What a nanobody needs against a tautomerase-like protein

The target is a bacterial 4-oxalocrotonate tautomerase-like domain-containing protein.

Target sequence: MPYLNARICAPQSPETTNKIADFLTELTAEVLGKKKELTSVAVEYVSANEWFIGGTSLDSQGLATFYLDIKITEGSNTKNQKADYIQKVFAAFESVLGSLNPASYIVIHEVRADSWGYEGATQEFRYIKGKTL

Starting nanobody, numbered sequentially along the chain: EVQLVESGGGLVQAGGSLRLSCAASGSIIRDNNMRWYRQAPGKQRELVASIFDDGSIRYVDSVKGRFTISRDNAENTLYLQMNSLKPEDTAVYYCWDNNPIKYWETYWGQGTQVTVSS

This is the structural model for those sequences.
């Protein structure tokens, strides 16, 4: 169900990409209670001379960074779950990428159930369909 | 419970050598990502050396050619051999261990002091 887009500023390798996809899938299931088989993760890399924090390129700072967008259905997770997720995801990125610029953001986008979906159906439709009538 | 105990720090003259040890318990370090960090007074903790799960090794530029990270799987111990020490290397040195499955779980030792006199 959730969609995750991770933008990475760090040396690219298949091993790093696989580790990122793995821990994002695992944490999204463990902390947010989402199904792994429906957790979609896209990882893309940005050159260190094209990413700026505080007006200075990451190339000149010698640090890594990331930006995570995650979309979930509005009202499907508590404040405590979201806080725990943000903490653990940041720790995992730091472990995998090394030294991070502290301005590495995780944004949880809560989307209305009628405004997104998969396999051609809204999340609202899937909620209603799952009810016993 | 994972515990990391650093040792081998001390006072040494510039140009001297020290070997730091990090004895691990509650974790088998063979295939873990492990690192040495250091923190000088009033400065942020900084990465020094890494040994990755595939055995590859990386150093920060300031220590490259002088420091060697290694591990002894039989003794479950991580090492940092520090040669040609400089006053700038003065810091508390920390061992770092990463859960090989849950990458968000990391463990720190208490640190060992290294002091390099000019």

All structures and outcomes here are computed predictions, not experimental measurements.

1. Problem: What happens when the nanobody's CDR3 loop takes p.Trp96Glu and p.Trp104Val? Solution: The pair is predicted to be severely damaging, and no reliable complex emerges. In the starting design, Trp96 rests on the target's Ser95, while Trp104 covers its helical residues Phe23, Glu26, Leu27, Lys88 and Ala92. Valine is probably too small for that patch, although either change could be responsible.

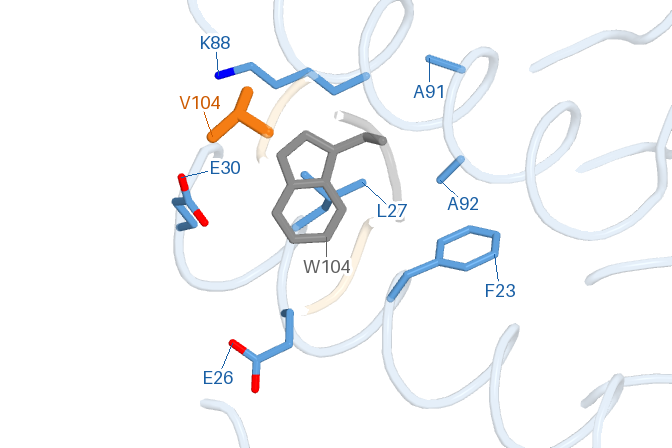
The p.Trp104Val change on the earlier design's pose, near target Phe23, Leu27 and Ala92, with the old side chain gray, the new one orange and target residues blue. Here and below, any dashes link polar atoms that lie close in one sampled model; the text follows the consensus of the predictions, so the two can differ.

2. Problem: How does p.Arg35Ser in CDR1 fare? Solution: It is computed to be highly unfavorable, leaving the binding mode uncertain. Arg35 lies against the target's Ser95 and hydrogen-bonds to the backbone of both that residue and Glu94. Serine can donate a hydrogen bond too, but presumably cannot reach that far.

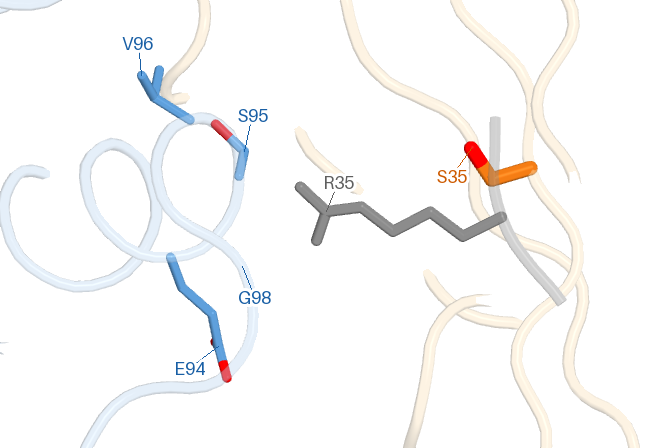
The p.Arg35Ser change with target Glu94, Ser95, Val96 and Gly98.

3. Problem: What does p.Lys102Arg do in CDR3? Solution: This change is predicted to be advantageous, and the variant becomes the best design so far. Lys102 only grazes the target's Glu30, whereas Arg102 forms a salt bridge with it. Both are positive, so arginine's longer reach and broad guanidinium group likely make the difference.

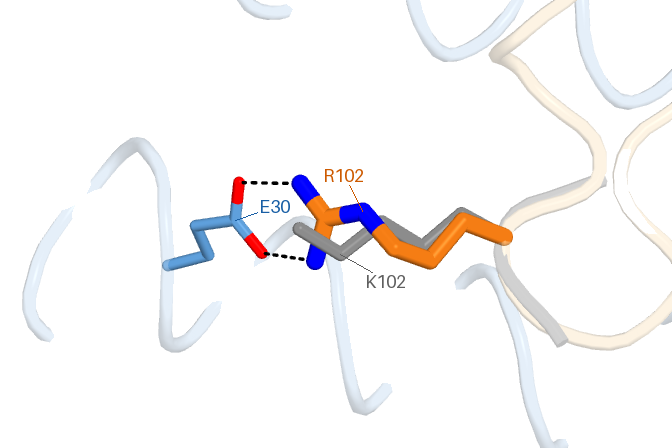
The p.Lys102Arg change with target Glu30.

4. Problem: With Arg102 carried forward, what comes of p.Arg35Tyr and CDR3's p.Tyr103Gln? Solution: The result is computed to be strongly unfavorable, with no dependable placement on the target. Besides replacing Arg35, the variant removes a ring that sits against the target's Lys19, Phe23, Ala92 and Val96. Polar glutamine seems a poor match for that largely greasy surface, but the two effects cannot be separated.

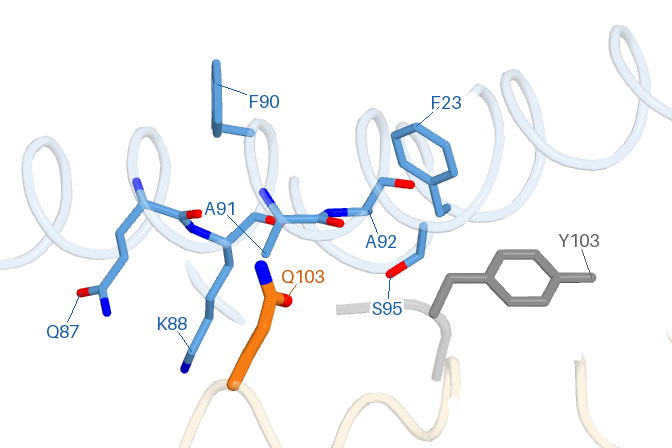
The p.Tyr103Gln change on the earlier design's pose, with target Phe23, Ala91, Ala92 and Ser95.

5. Problem: What if p.Arg35Thr and p.Tyr103Thr join p.Asp53Gln in CDR2? Solution: Together they are predicted to be very damaging, and the complex cannot be modelled with confidence. Asp53 has no consistent target contact in the best design so far. That points toward the threonines, short replacements for two long side chains that do meet the target.

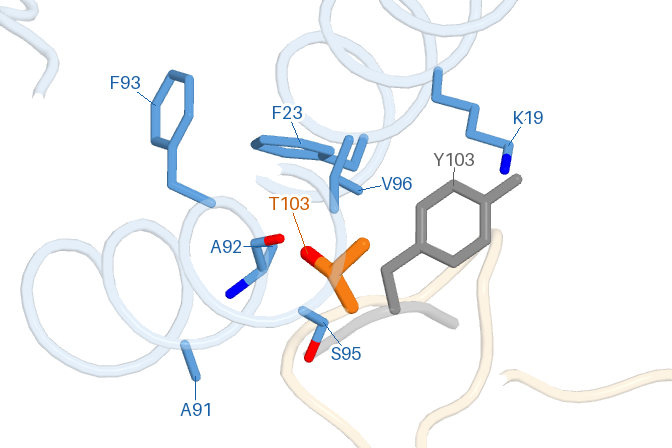
The p.Tyr103Thr change on the earlier design's pose, with target Lys19, Phe23, Ala92 and Val96.

6. Problem: How does the design respond to p.Met34Thr in CDR1, p.Phe52Glu in CDR2 and p.Tyr103Leu? Solution: The combination is computed to be favorable, and all three changes carry forward. Position 34 makes no lasting target contact either way, and Glu52 gains only a light touch on the target's Ser95. Leu103 keeps a backbone hydrogen bond to that serine but loses tyrosine's packing. These contacts do not explain the gain, and no single change can claim it.

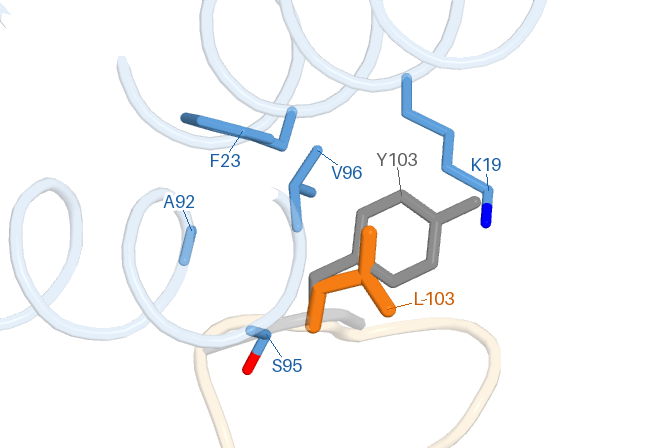
The p.Tyr103Leu change with target Lys19, Phe23, Ala92, Ser95 and Val96.

7. Problem: What is the effect of p.Trp104Tyr? Solution: It is predicted to be damaging, so tryptophan stays. Tyr104 still meets the target's Leu27 and Lys88 and adds a hydrogen bond to Glu30, but gives up Phe23, Glu26 and Ala92. The new bond apparently cannot repay the coverage lost with the smaller ring.

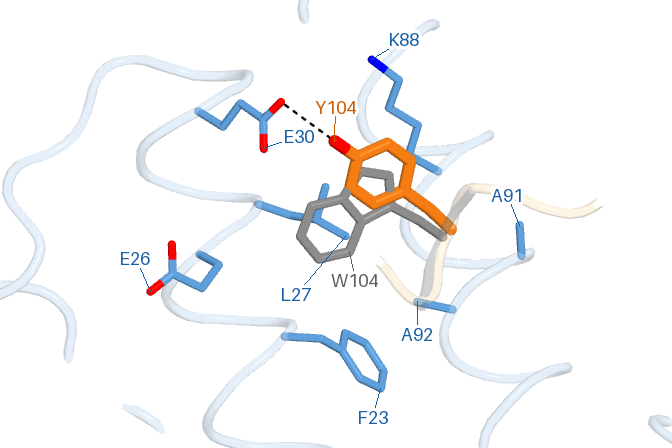
The p.Trp104Tyr change with target Phe23, Glu26, Leu27, Glu30, Lys88 and Ala92.

8. Problem: Where do p.Asp53Pro, p.Arg102Asn and p.Leu103Arg lead? Solution: This set is computed to be highly unfavorable and yields no convincing complex. In the best design so far, Asp53 forms a salt bridge with the target's Lys19, and Arg102 with its Glu30. Their neutral replacements can form neither, and Arg103 would bring positive charge toward a greasy patch beside Lys19. Any of these could contribute.

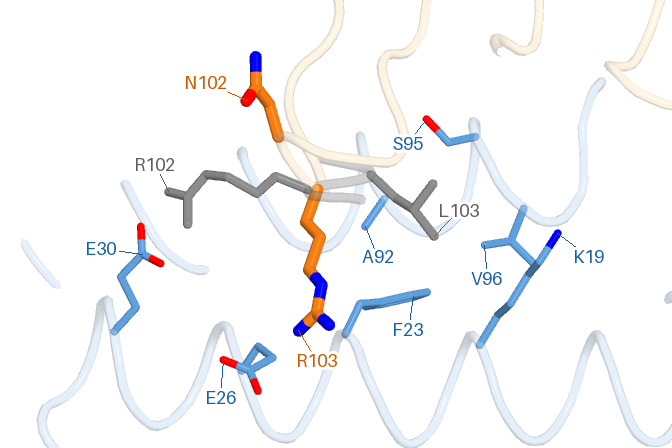
The p.Leu103Arg and p.Arg102Asn changes on the earlier design's pose, with target Lys19, Phe23, Glu30 and Val96.

9. Problem: What follows from two amides, p.Arg35Asn and p.Trp104Gln? Solution: The prediction is heavily damaging, with no trustworthy pose. Asparagine probably falls short of the target backbone at Glu94 and Ser95, while glutamine offers little nonpolar surface to the target's Phe23 and Leu27. Their separate costs are unknown.

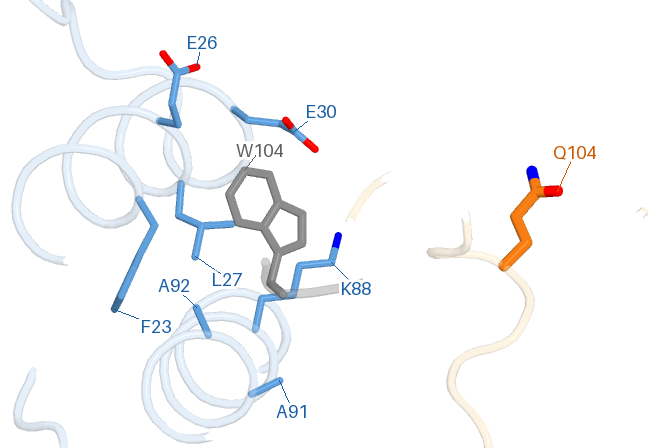
The p.Trp104Gln change on the earlier design's pose, with target Phe23, Leu27, Lys88 and Ala92.

10. Problem: How do p.Trp96Tyr and p.Leu103Tyr work together? Solution: They are predicted to be advantageous, giving a new best design so far. Tyr103 again packs against the target's Lys19, Phe23, Ala92 and Val96, though without the backbone hydrogen bond to Ser95. Tyr96 only skims the target's Glu94 and Ser95, where tryptophan leaned on Ser95. The restored packing is a plausible cause, but neither change is tested alone.

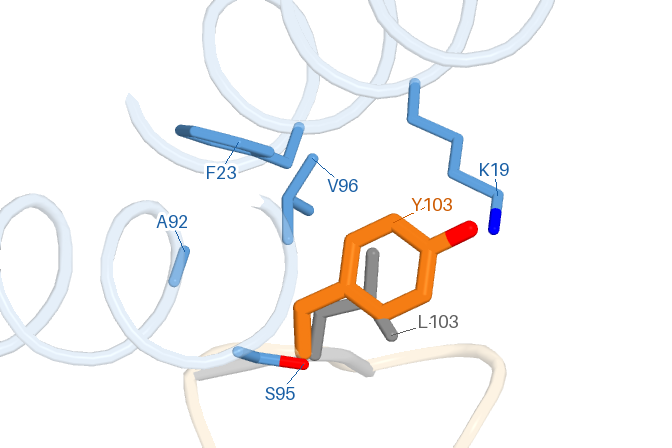
The p.Leu103Tyr change with target Lys19, Phe23, Ala92, Ser95 and Val96.

11. Problem: What about p.Tyr96Phe with p.Tyr103Gly? Solution: This variant is computed to be very unfavorable, and its position on the target is unresolved. Phenylalanine removes just a hydroxyl from a residue in light contact. Glycine removes the entire side chain lying on the target's Phe23 and Val96 and may loosen the loop, making it the likelier culprit.

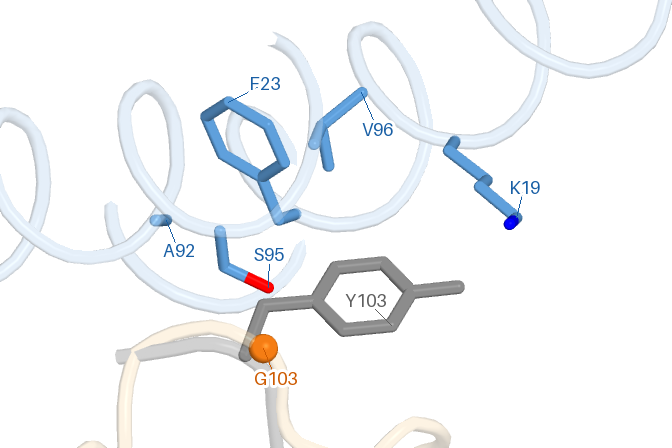
The p.Tyr103Gly change with target Lys19, Phe23, Ala92, Ser95 and Val96.

12. Problem: What does p.Tyr96Met do on its own? Solution: The change is computed to be unfavorable. Met96 brushes the target's Ser95 but no longer its Glu94. Elsewhere in the nanobody, Tyr103 regains its backbone hydrogen bond to Ser95, while Arg35 loses its bond to the Glu94 backbone. A ring at position 96 may help hold that arginine in place.

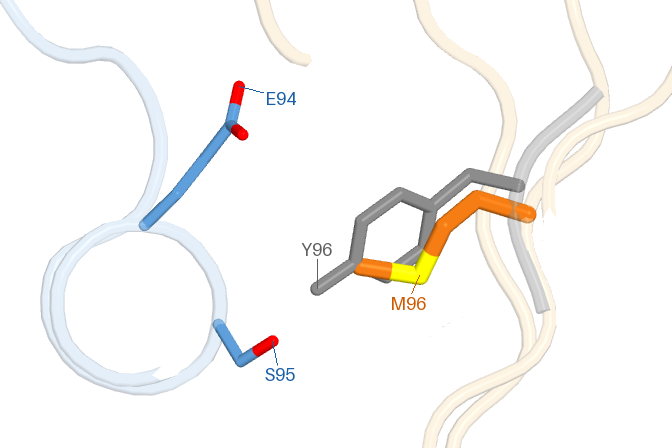
The p.Tyr96Met change with target Glu94 and Ser95.

13. Problem: How do p.Arg35Gly, p.Tyr96Arg and p.Arg102Ser play out? Solution: They are predicted to be severely damaging, and no clear binding mode survives. The side chains that engage the target's Glu94 and Ser95 backbone and its Glu30 are both gone. A new arginine at position 96 apparently cannot compensate, and may carry a cost of its own.

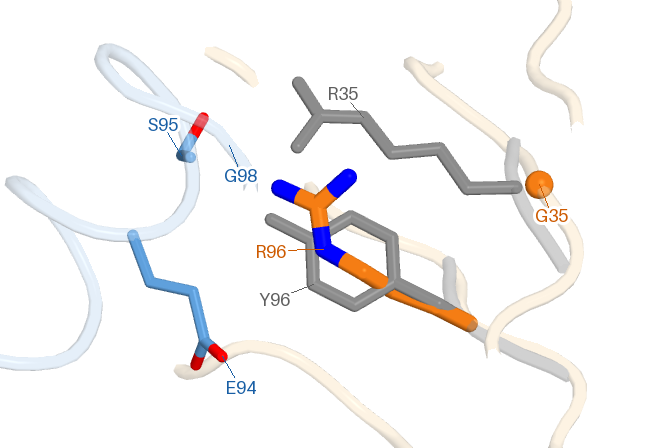
The p.Arg35Gly and p.Tyr96Arg changes on the earlier design's pose, with target Glu94, Ser95 and Gly98.

14. Problem: What results from p.Thr106Ile in CDR3? Solution: It is computed to be strongly unfavorable. Ile106 packs against the target's Ala91, which threonine hardly reaches. However, the nanobody's Arg35 loses its hydrogen bond to the target's Glu94 backbone, and framework residue Trp108 loses its packing on Glu94. The bulkier side chain may shift the interface, gaining a local contact at its neighbors' expense.

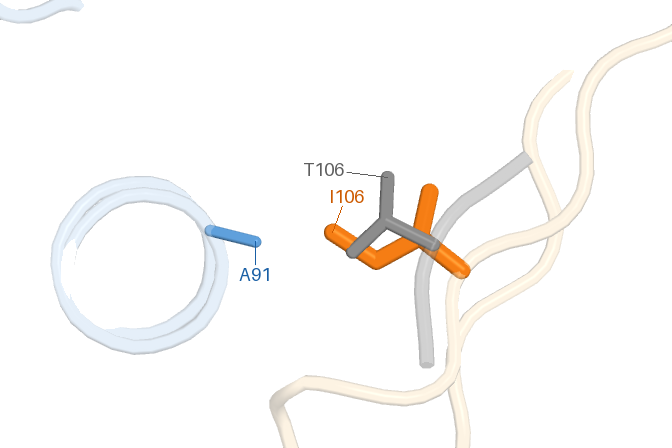
The p.Thr106Ile change with target Ala91.

15. Problem: How does the interface take p.Trp104Met? Solution: A highly damaging effect is predicted, with no credible complex. Methionine is hydrophobic, but it is also narrow and flexible. Together with the tyrosine variant, this suggests that the target surface around Phe23, Leu27 and Ala92 calls for a broad, rigid ring.

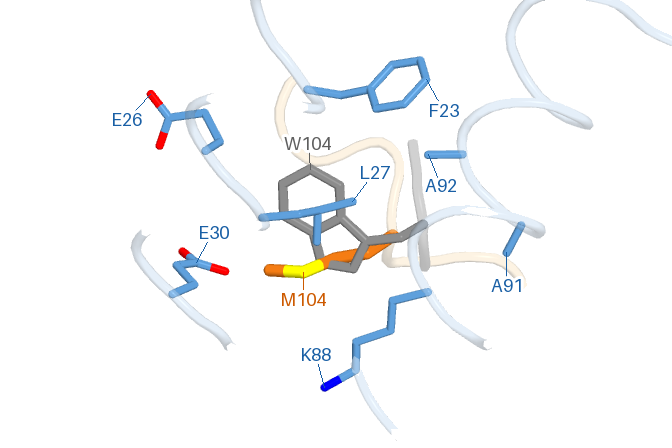
The p.Trp104Met change with target Phe23, Glu26, Leu27, Lys88 and Ala92.

16. Problem: What happens when p.Thr34Met, p.Tyr96Trp and p.Arg102Lys restore three starting residues? Solution: The trio is computed to be very unfavorable. Position 34 still has no regular target contact, Trp96 settles on the target's Ser95, and Lys102 drops the salt bridge to Glu30. Tyr103 recovers its backbone hydrogen bond to Ser95, but the nanobody's Asn98 loses its bond to that serine and Trp108 leaves the target's Glu94. The lost bridge probably contributes, in line with variant 3.

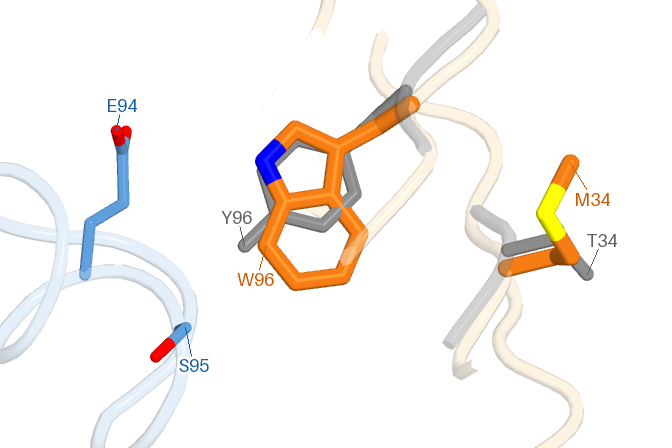
The p.Tyr96Trp and p.Thr34Met changes with target Glu94 and Ser95.

17. Problem: What is the outcome of p.Arg35Gln with p.Arg102Asp? Solution: The pair is predicted to be greatly damaging, leaving no reliable pose. Glutamine is shorter than the arginine that bonds to the target's Glu94 and Ser95 backbone. Asp102 would put a negative charge near the target's Glu30, likely turning attraction into repulsion. Either could explain the result.

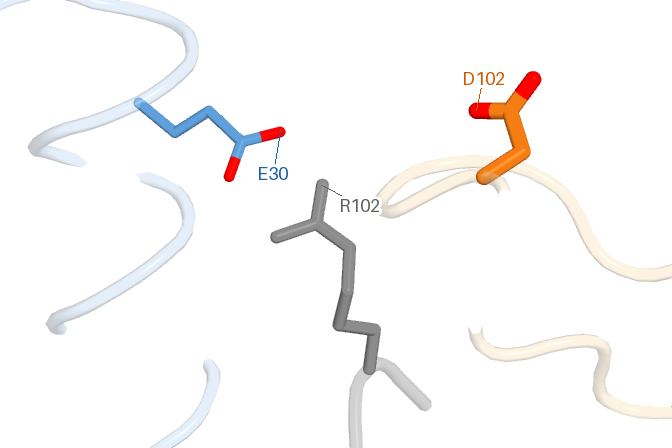
The p.Arg102Asp change on the earlier design's pose, with target Glu30.

The best design overall is variant 10, which differs from the start by p.Met34Thr, p.Phe52Glu, p.Trp96Tyr and p.Lys102Arg. It is computed to be far more favorable than the starting design, although confidence in its modelled interface is only moderate.

Final sequence: EVQLVESGGGLVQAGGSLRLSCAASGSIIRDNNTRWYRQAPGKQRELVASIEDDGSIRYVDSVKGRFTISRDNAENTLYLQMNSLKPEDTAVYYCYDNNPIRYWETYWGQGTQVTVSS

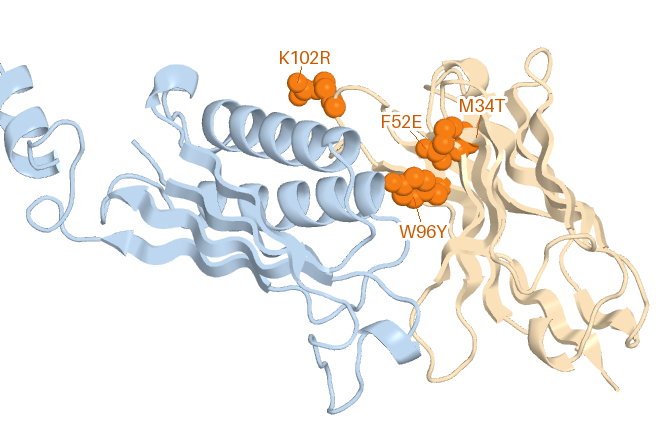
The whole final complex, with the target pale blue, the nanobody pale orange and the side chains that differ from the start as orange spheres.

For this target, the predictions favor two large CDR3 rings on its helices: Trp104 over Phe23, Glu26, Leu27, Lys88 and Ala92, and Tyr103 against Lys19, Phe23, Ala92 and Val96. Leucine at position 103 also appears in an improved variant, so that site may be more forgiving. The predictions also favor two arginines, Arg35 for the target backbone at Glu94 and Ser95, and Arg102 for its Glu30. At nanobody position 96, tyrosine is preferred to methionine.

Supporting contacts, never changed directly, come from Asn98 on the target's Ser95 and from the framework. There, Arg45 and Trp108 engage the target's Glu94, Gln44 rests on its Leu63 and Pro102, and Leu47 makes a backbone hydrogen bond to its Ser99.

The predictions argue against replacing Arg35, shrinking Trp104 or placing isoleucine at position 106. On evidence from combined changes only, they also discourage small or strongly polar residues at position 103 and removing the positive charge at position 102.